# Designing a minibinder against an NADH dehydrogenase

A tyrosine sits just past the end of a helix in the target, an NADH dehydrogenase from Chloroflexota, with phenylalanines close by on either side. It offers a binder both a ring to pack against and a hydroxyl for hydrogen bonding.

Target sequence: MADPKRKVIIDQIIDQNKDLPGNTMVVLNELQSQIGFISEPMQHYVATRFHIPVSVIHGVVTFYSFFTTTPRGRHTVKFCLGTACYVGGIPQLIEKAKQLLSIEPGQTTPDGAITIELCRCVGACSQAPVLMVDDEIIGHVRPNKLPQIFKPLQEEAKETA

Starting binder, 63 residues: SELREKLRFLRKLLIRVQKTGDEELLRFARIAAFETLREAKRDGGDREIIRAVRRIMRILFAR

All structures and outcomes here are computed predictions, unverified by measurement.

That tyrosine, Tyr64, belongs to an aromatic stretch running from Phe63 to Phe67. The site also includes a hydrophobic patch around Met25, Val56 and Val60, and a loop carrying Leu20 and Pro21. The binder's first helix covers the patch and the loop, while its second lies mainly along the aromatic stretch. Each design is made by editing the running best, initially the starting binder.

1. Applied to the starting binder, Lys6Leu is predicted to favor binding strongly. Lys6, on the first helix, lies against the target's Val60 and Phe63. Leucine keeps these contacts and also reaches Tyr64. The likely benefit is that a nonpolar side chain fits among these residues without bringing a charge that prefers water. This design becomes the running best.

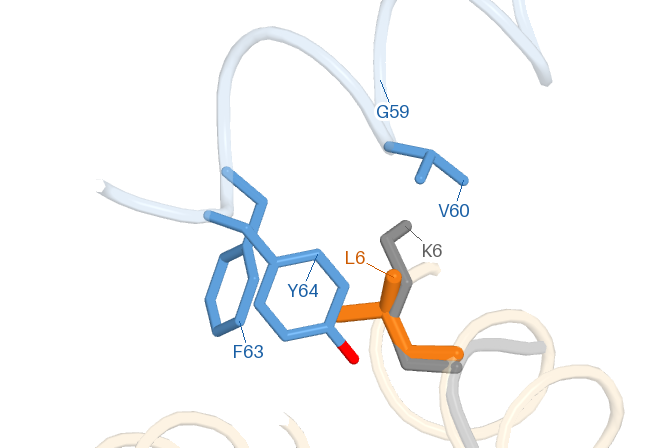
Lys6Leu, with the old side chain in gray, the new in orange, and the target's Gly59, Val60, Phe63 and Tyr64 in blue. Here and below, any dashes link polar atoms that lie close in one sampled model; a bond that most other predictions lack is treated as absent in the text.

2. Variant Leu25Met is modelled as roughly affinity-preserving. On the binder's second helix, leucine and methionine both rest on the target's Val26, so one hydrophobic side chain seems to serve about as well as the other. Leu25 stays.

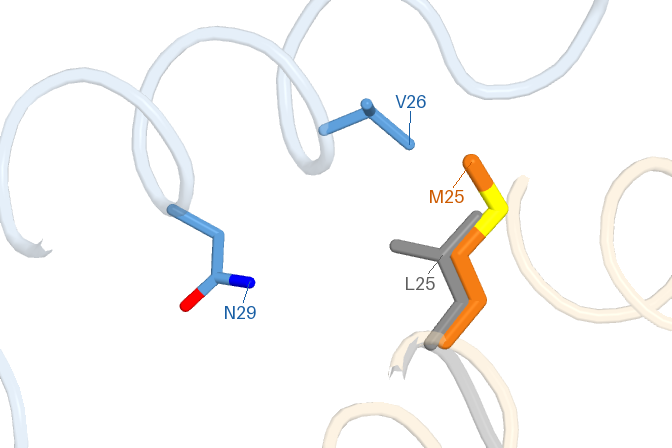
Leu25Met beside the target's Val26 and Asn29.

3. With Glu35Asn, predicted binding deteriorates sharply relative to the running best. Glu35, on the second helix, lies against the target's Tyr64 and hydrogen-bonds to the backbone and side chain of Ser65. Asparagine keeps the packing but loses the bonds, probably because it is shorter and uncharged. The binder's Leu3 gains contact with the target's Phe63, without making up the loss. Glu35 is retained.

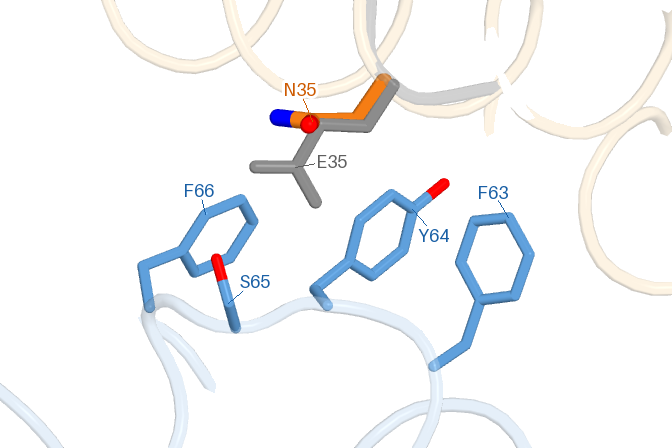
Glu35Asn with the target's Phe63, Tyr64, Ser65 and Phe66.

4. Arg16Tyr in the binder is expected to lower affinity greatly. From the first helix, Arg16 hydrogen-bonds to the target's Asn17 and the backbone of Pro21, while touching Leu20, Pro21 and Val26. Tyrosine keeps only the packing against Leu20 and Val26. Its rigid ring apparently cannot replace arginine's flexible reach and hydrogen-bond donors, and the edit is dropped.

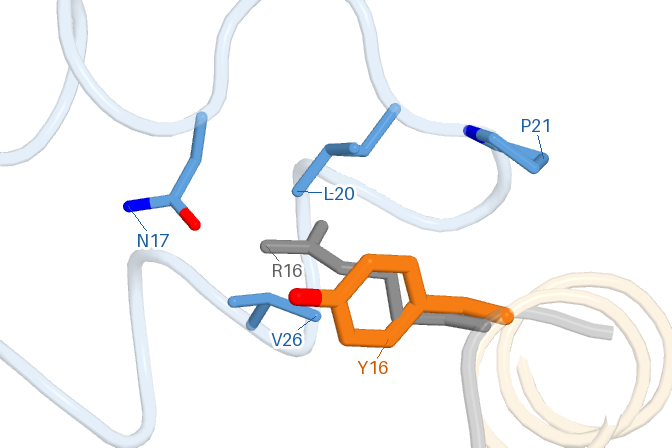
Arg16Tyr among the target's Asn17, Leu20, Pro21 and Val26.

5. With Glu35Ile included, the binder is predicted to fall far behind the running best. It has no reliable placement on the target, so its new contacts are unknown. Isoleucine's side chain cannot form glutamate's hydrogen bonds to the target's Ser65, which suggests the same weakness as in design 3. The running best is unchanged.

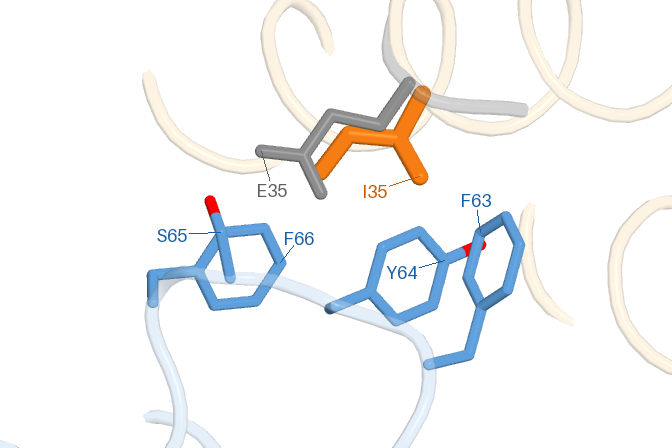
Glu35Ile overlaid on the earlier pose, near the target's Tyr64 and Ser65.

6. Applied to the running best, Glu2Gln + Leu13Val + Glu39Asp is computed to disfavor binding strongly. Beforehand, Glu2 and Leu13 on the first helix respectively graze the target's Gly59 and Phe63 and rest on its Met25, while Glu39 on the second lies against Phe63. The variant has no dependable pose and is discarded. Shorter side chains at 13 and 39 could weaken packing, but their effects cannot be separated here.

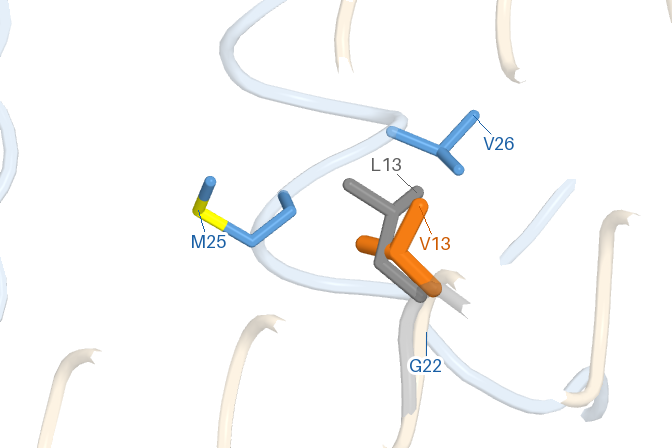
Leu13Val overlaid on the earlier pose, near the target's Gly22, Met25 and Val26.

7. Variant Phe28Tyr + Thr36Val + Glu39Leu is modelled as strongly affinity-lowering. Along the binder's second helix, Phe28 contacts the target's Met25, Asn29, Phe66 and Phe67, Thr36 hydrogen-bonds to Tyr64, and Glu39 meets Phe63. The edits add a hydroxyl in largely nonpolar surroundings, remove a bonding hydroxyl and delete a charge. Any of these might matter, and the new pose is too uncertain to say which. None is kept.

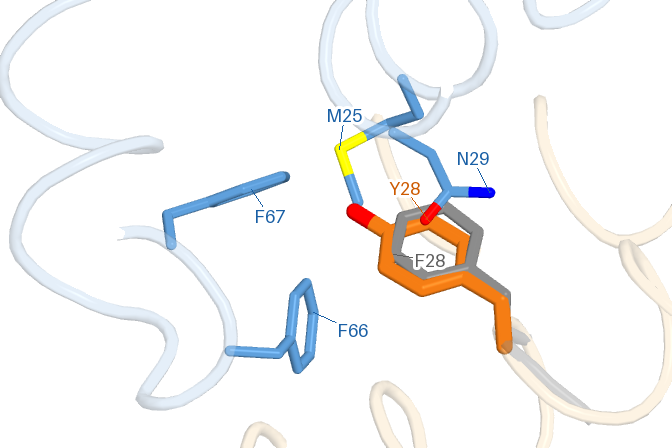
Phe28Tyr overlaid on the earlier pose, among the target's Met25, Asn29, Phe66 and Phe67.

8. For Arg16Ser + Ala32Met + Glu35Leu, predicted binding drops steeply. No trustworthy pose emerges, and the design is set aside. Serine is probably too short for Arg16's bonds to the target's Asn17 and Pro21, and leucine cannot reproduce Glu35's bonds to Ser65. Methionine may also crowd the target's Tyr64 and Phe66, where the small Ala32 of the second helix fits.

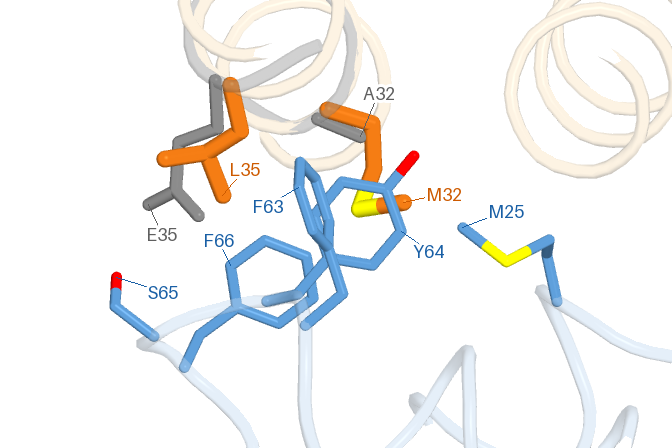
Glu35Leu and Ala32Met overlaid on the earlier pose, near the target's Met25, Tyr64, Ser65 and Phe66.

9. Lys12Glu in the binder is expected to leave affinity about intact. Lys12, on the first helix, only brushes the target's Pro21 and Gly22, whereas glutamate hydrogen-bonds to the Gly22 backbone. A new bond need not be a net gain, and this one may simply replace a bond to water. Lys12 stays.

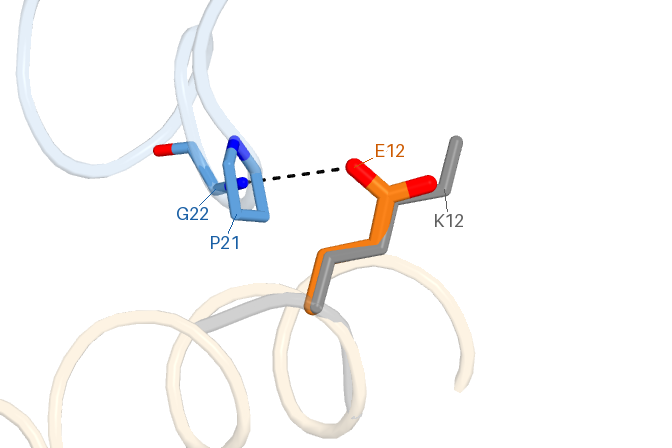
Lys12Glu by the target's Pro21 and Gly22, with the old binder overlaid on the new pose.

10. Carrying Glu2Arg + Leu6Lys + Phe28Ile, the binder is predicted to underperform the running best by a wide margin. Its position on the target is unresolved. Restoring lysine beside the target's Val60 and Phe63 undoes design 1 and plausibly contributes. Losing the Phe28 ring or reversing the charge at the peripheral position 2 may add to the cost. The edits are dropped.

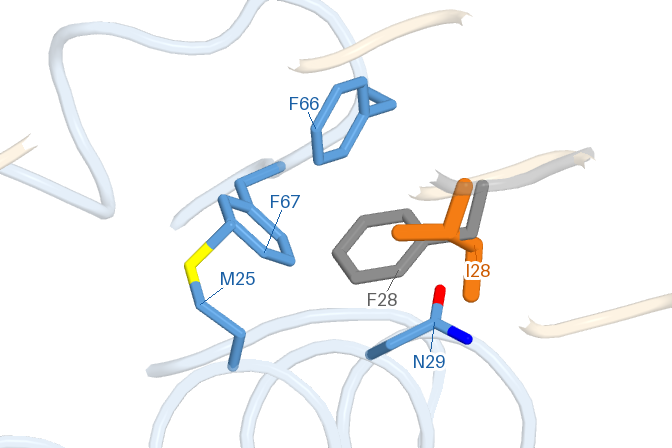
Phe28Ile overlaid on the earlier pose, among the target's Met25, Asn29, Phe66 and Phe67.

11. Applied to the running best, Phe9Trp + Leu25Phe + Glu39Asp strongly disfavors modelled binding. The first helix's Phe9 sits among the target's Thr24, Met25, Val56 and Val60, where tryptophan may be too bulky. The other edits enlarge the side chain facing the target's Val26 and shorten one facing Phe63. With no reliable new pose, the cause remains open, and the running best stands.

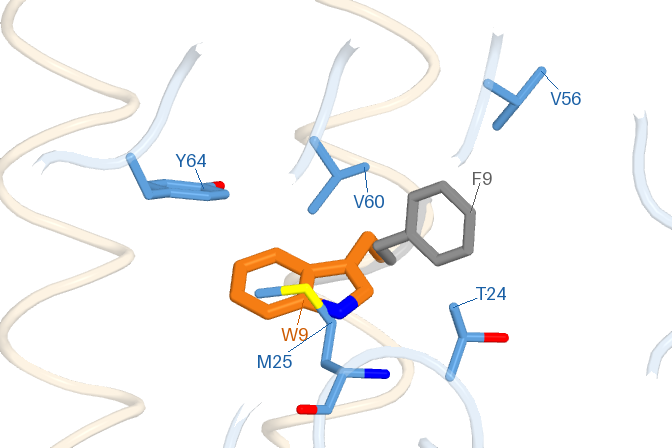
Phe9Trp overlaid on the earlier pose, among the target's Thr24, Met25, Val56 and Val60.

12. Variant Thr36Val is predicted to be strongly affinity-lowering. Valine has nearly threonine's shape but lacks the hydroxyl for a hydrogen bond to the target's Tyr64. The variant cannot be placed with confidence, yet so close a substitution points to that bond as important. This edit alone could also account for design 7. Thr36 is retained.

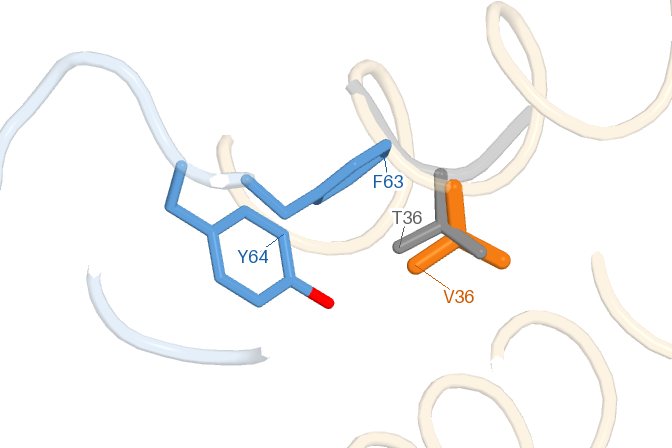
Thr36Val overlaid on the earlier pose, beside the target's Phe63 and Tyr64.

13. With Ala32Gly, computed binding deteriorates greatly. Alanine's methyl group nestles against the target's Tyr64 and Phe66, while glycine scarcely reaches Tyr64. The edit probably leaves a gap, and glycine's flexibility may also destabilize the helix. Ala32 stays.

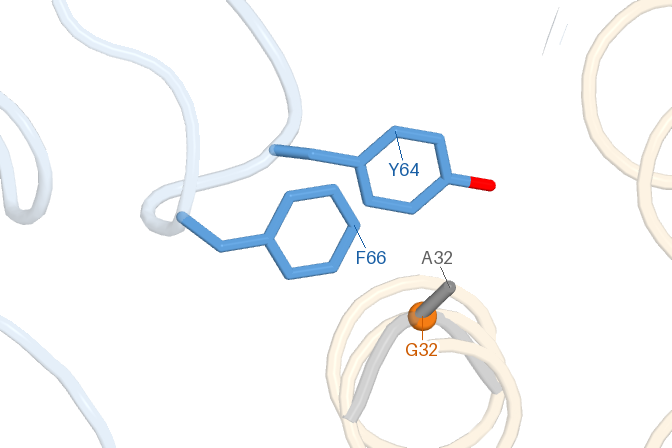
Ala32Gly by the target's Tyr64 and Phe66, with the old binder overlaid on the new pose.

14. Glu35Arg in the binder is expected to lower affinity sharply. Arginine still touches the target's Tyr64 and bonds to the Ser65 side chain, but the backbone bond disappears. This would make sense if the backbone needs an acceptor, which glutamate supplies and arginine's side chain does not. Elsewhere, the binder's Ala32 loses the target's Phe66 and Leu3 gains Phe63. The edit is not kept.

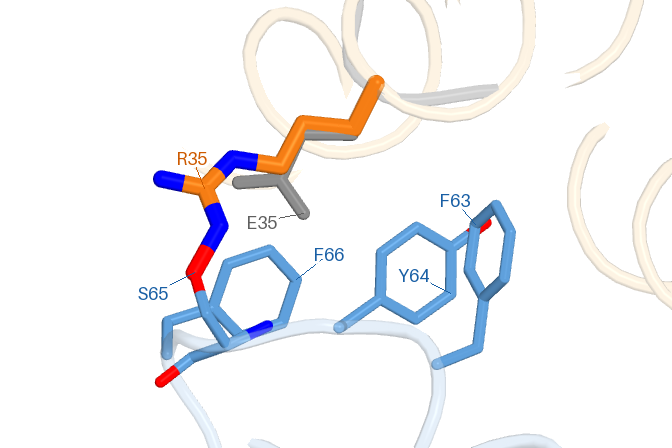
Glu35Arg with the target's Phe63, Tyr64, Ser65 and Phe66.

15. With Glu5Arg + Leu6Ile + Leu25His included, the binder is predicted to outbind the running best. On the first helix, Arg5 settles against the target's Val56, which Glu5 only grazes. Ile6 keeps leucine's contacts with Val60, Phe63 and Tyr64, and His25 still meets Val26. The binder's Leu3 also gains Phe63, though it does so in designs 3 and 14 too. Closer packing along the first helix may explain the gain, but no single edit can take the credit. This design becomes the running best.

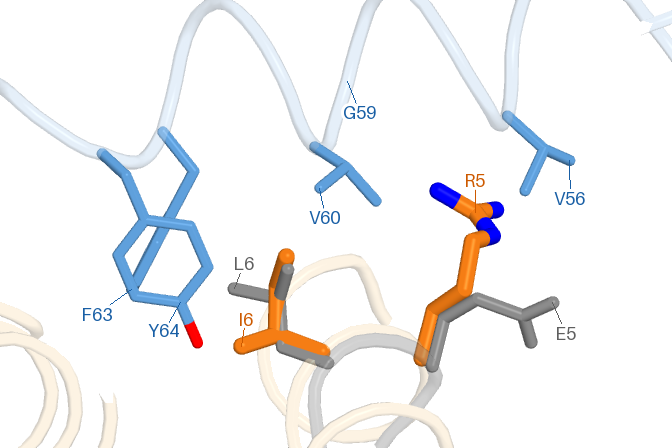
Leu6Ile and Glu5Arg against the target's Val56, Val60, Phe63 and Tyr64.

16. Applied to the new running best, Arg16Gln + Ala32Val + Phe34Trp is predicted to disfavor binding heavily. The pose becomes uncertain, and the edits are discarded. Glutamine may fall short of arginine's bonds to the target's Asn17 and Pro21, and branched valine may crowd Tyr64 and Phe66. The second helix's Phe34 has no consistent contact with the target, so contacts say little about its replacement.

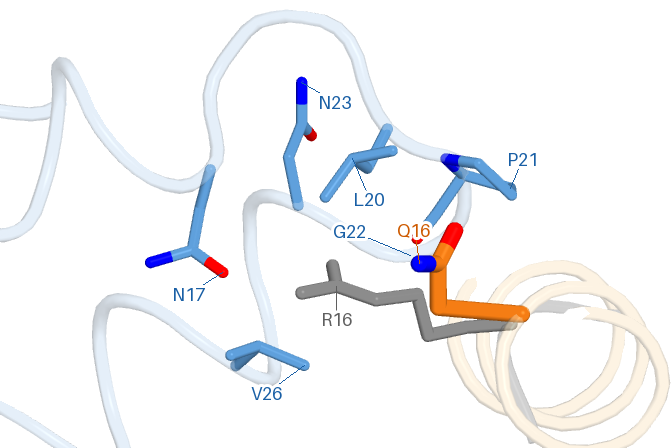
Arg16Gln overlaid on the earlier pose, near the target's Asn17, Leu20, Pro21 and Val26.

17. Variant Glu39Asp is modelled as strongly affinity-lowering. Glu39 lies against the target's Phe63, whereas the aspartate variant has no dependable pose. Aspartate keeps the charge but is one methylene shorter and less suited to a helix, so lost reach or stability is a plausible cause. The same edit may have hurt designs 6 and 11. Glu39 stays.

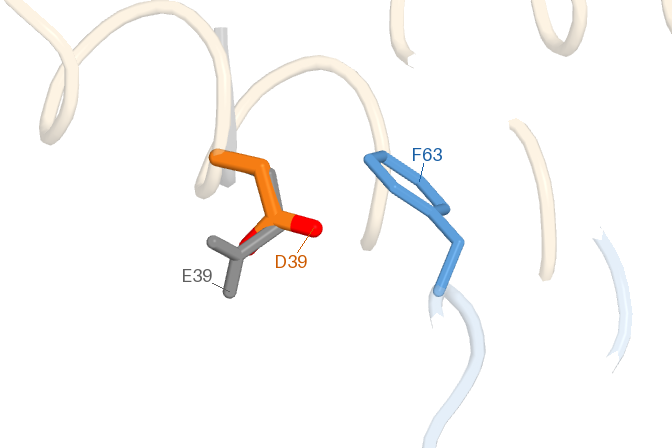
Glu39Asp overlaid on the earlier pose, beside the target's Phe63.

18. For Glu2Asn + Phe28Ile + Glu35His, predicted binding falls far below the running best. Asn2 touches the target's Gly59 and bonds to its backbone, where Glu2 hardly makes contact. Ile28 keeps the target's Asn29 but loses Met25 and Phe66. His35 lies along Phe63, Tyr64 and Ser65, giving up Phe66 and trading the Ser65 bonds for a bond to the Phe63 backbone. The losses apparently outweigh the new bonds, and the edits are dropped.

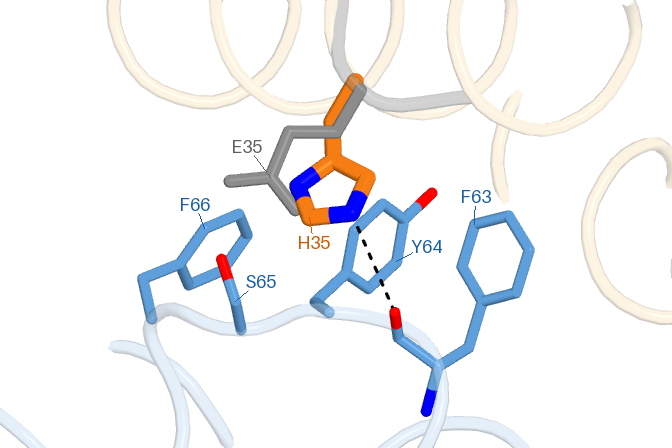
Glu35His with the target's Phe63, Tyr64, Ser65 and Phe66.

The best design overall is design 15, which differs from the start by Glu5Arg + Lys6Ile + Leu25His. Its interface is modelled with confidence, and it is predicted to bind far better than the starting binder.

Final sequence: SELRRILRFLRKLLIRVQKTGDEEHLRFARIAAFETLREAKRDGGDREIIRAVRRIMRILFAR

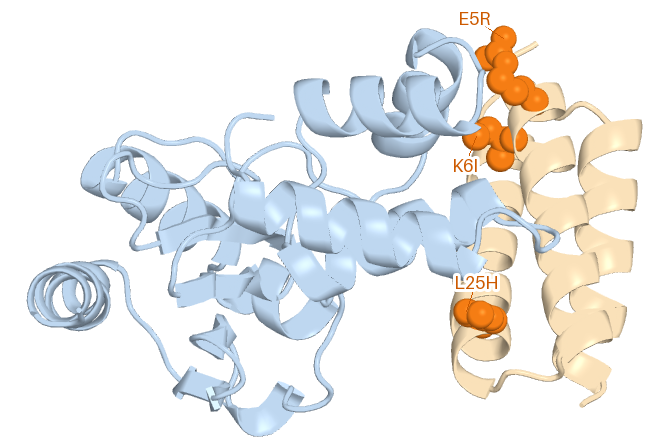
The final complex, with the target in pale blue, the binder in pale orange, and side chains that differ from the start as orange spheres.

For this target, the predictions favor a hydrophobic center flanked by well-placed hydrogen bonds. The clearest gain comes at binder position 6, where a nonpolar side chain, leucine or isoleucine, meets the target's Val60, Phe63 and Tyr64. The binder's Phe9, Leu13 and Phe28 pack around the target's Met25, although they are edited only in combination. Position 32 favors alanine over glycine, and larger residues there appear only in combined edits that fare poorly.

On the flanks, the predictions favor arginine at binder position 16 for the target's Asn17 and Pro21, glutamate at 35 for Ser65, threonine at 36 for Tyr64, and glutamate over aspartate at 39 for Phe63. Binder positions 12 and 25 appear more tolerant, and arginine is accommodated at 5. The changes to avoid are putting lysine into the hydrophobic center, trimming side chains that rest on the target's aromatic rings, and giving up the hydrogen bonds at 16, 35 or 36, even for a residue of similar shape.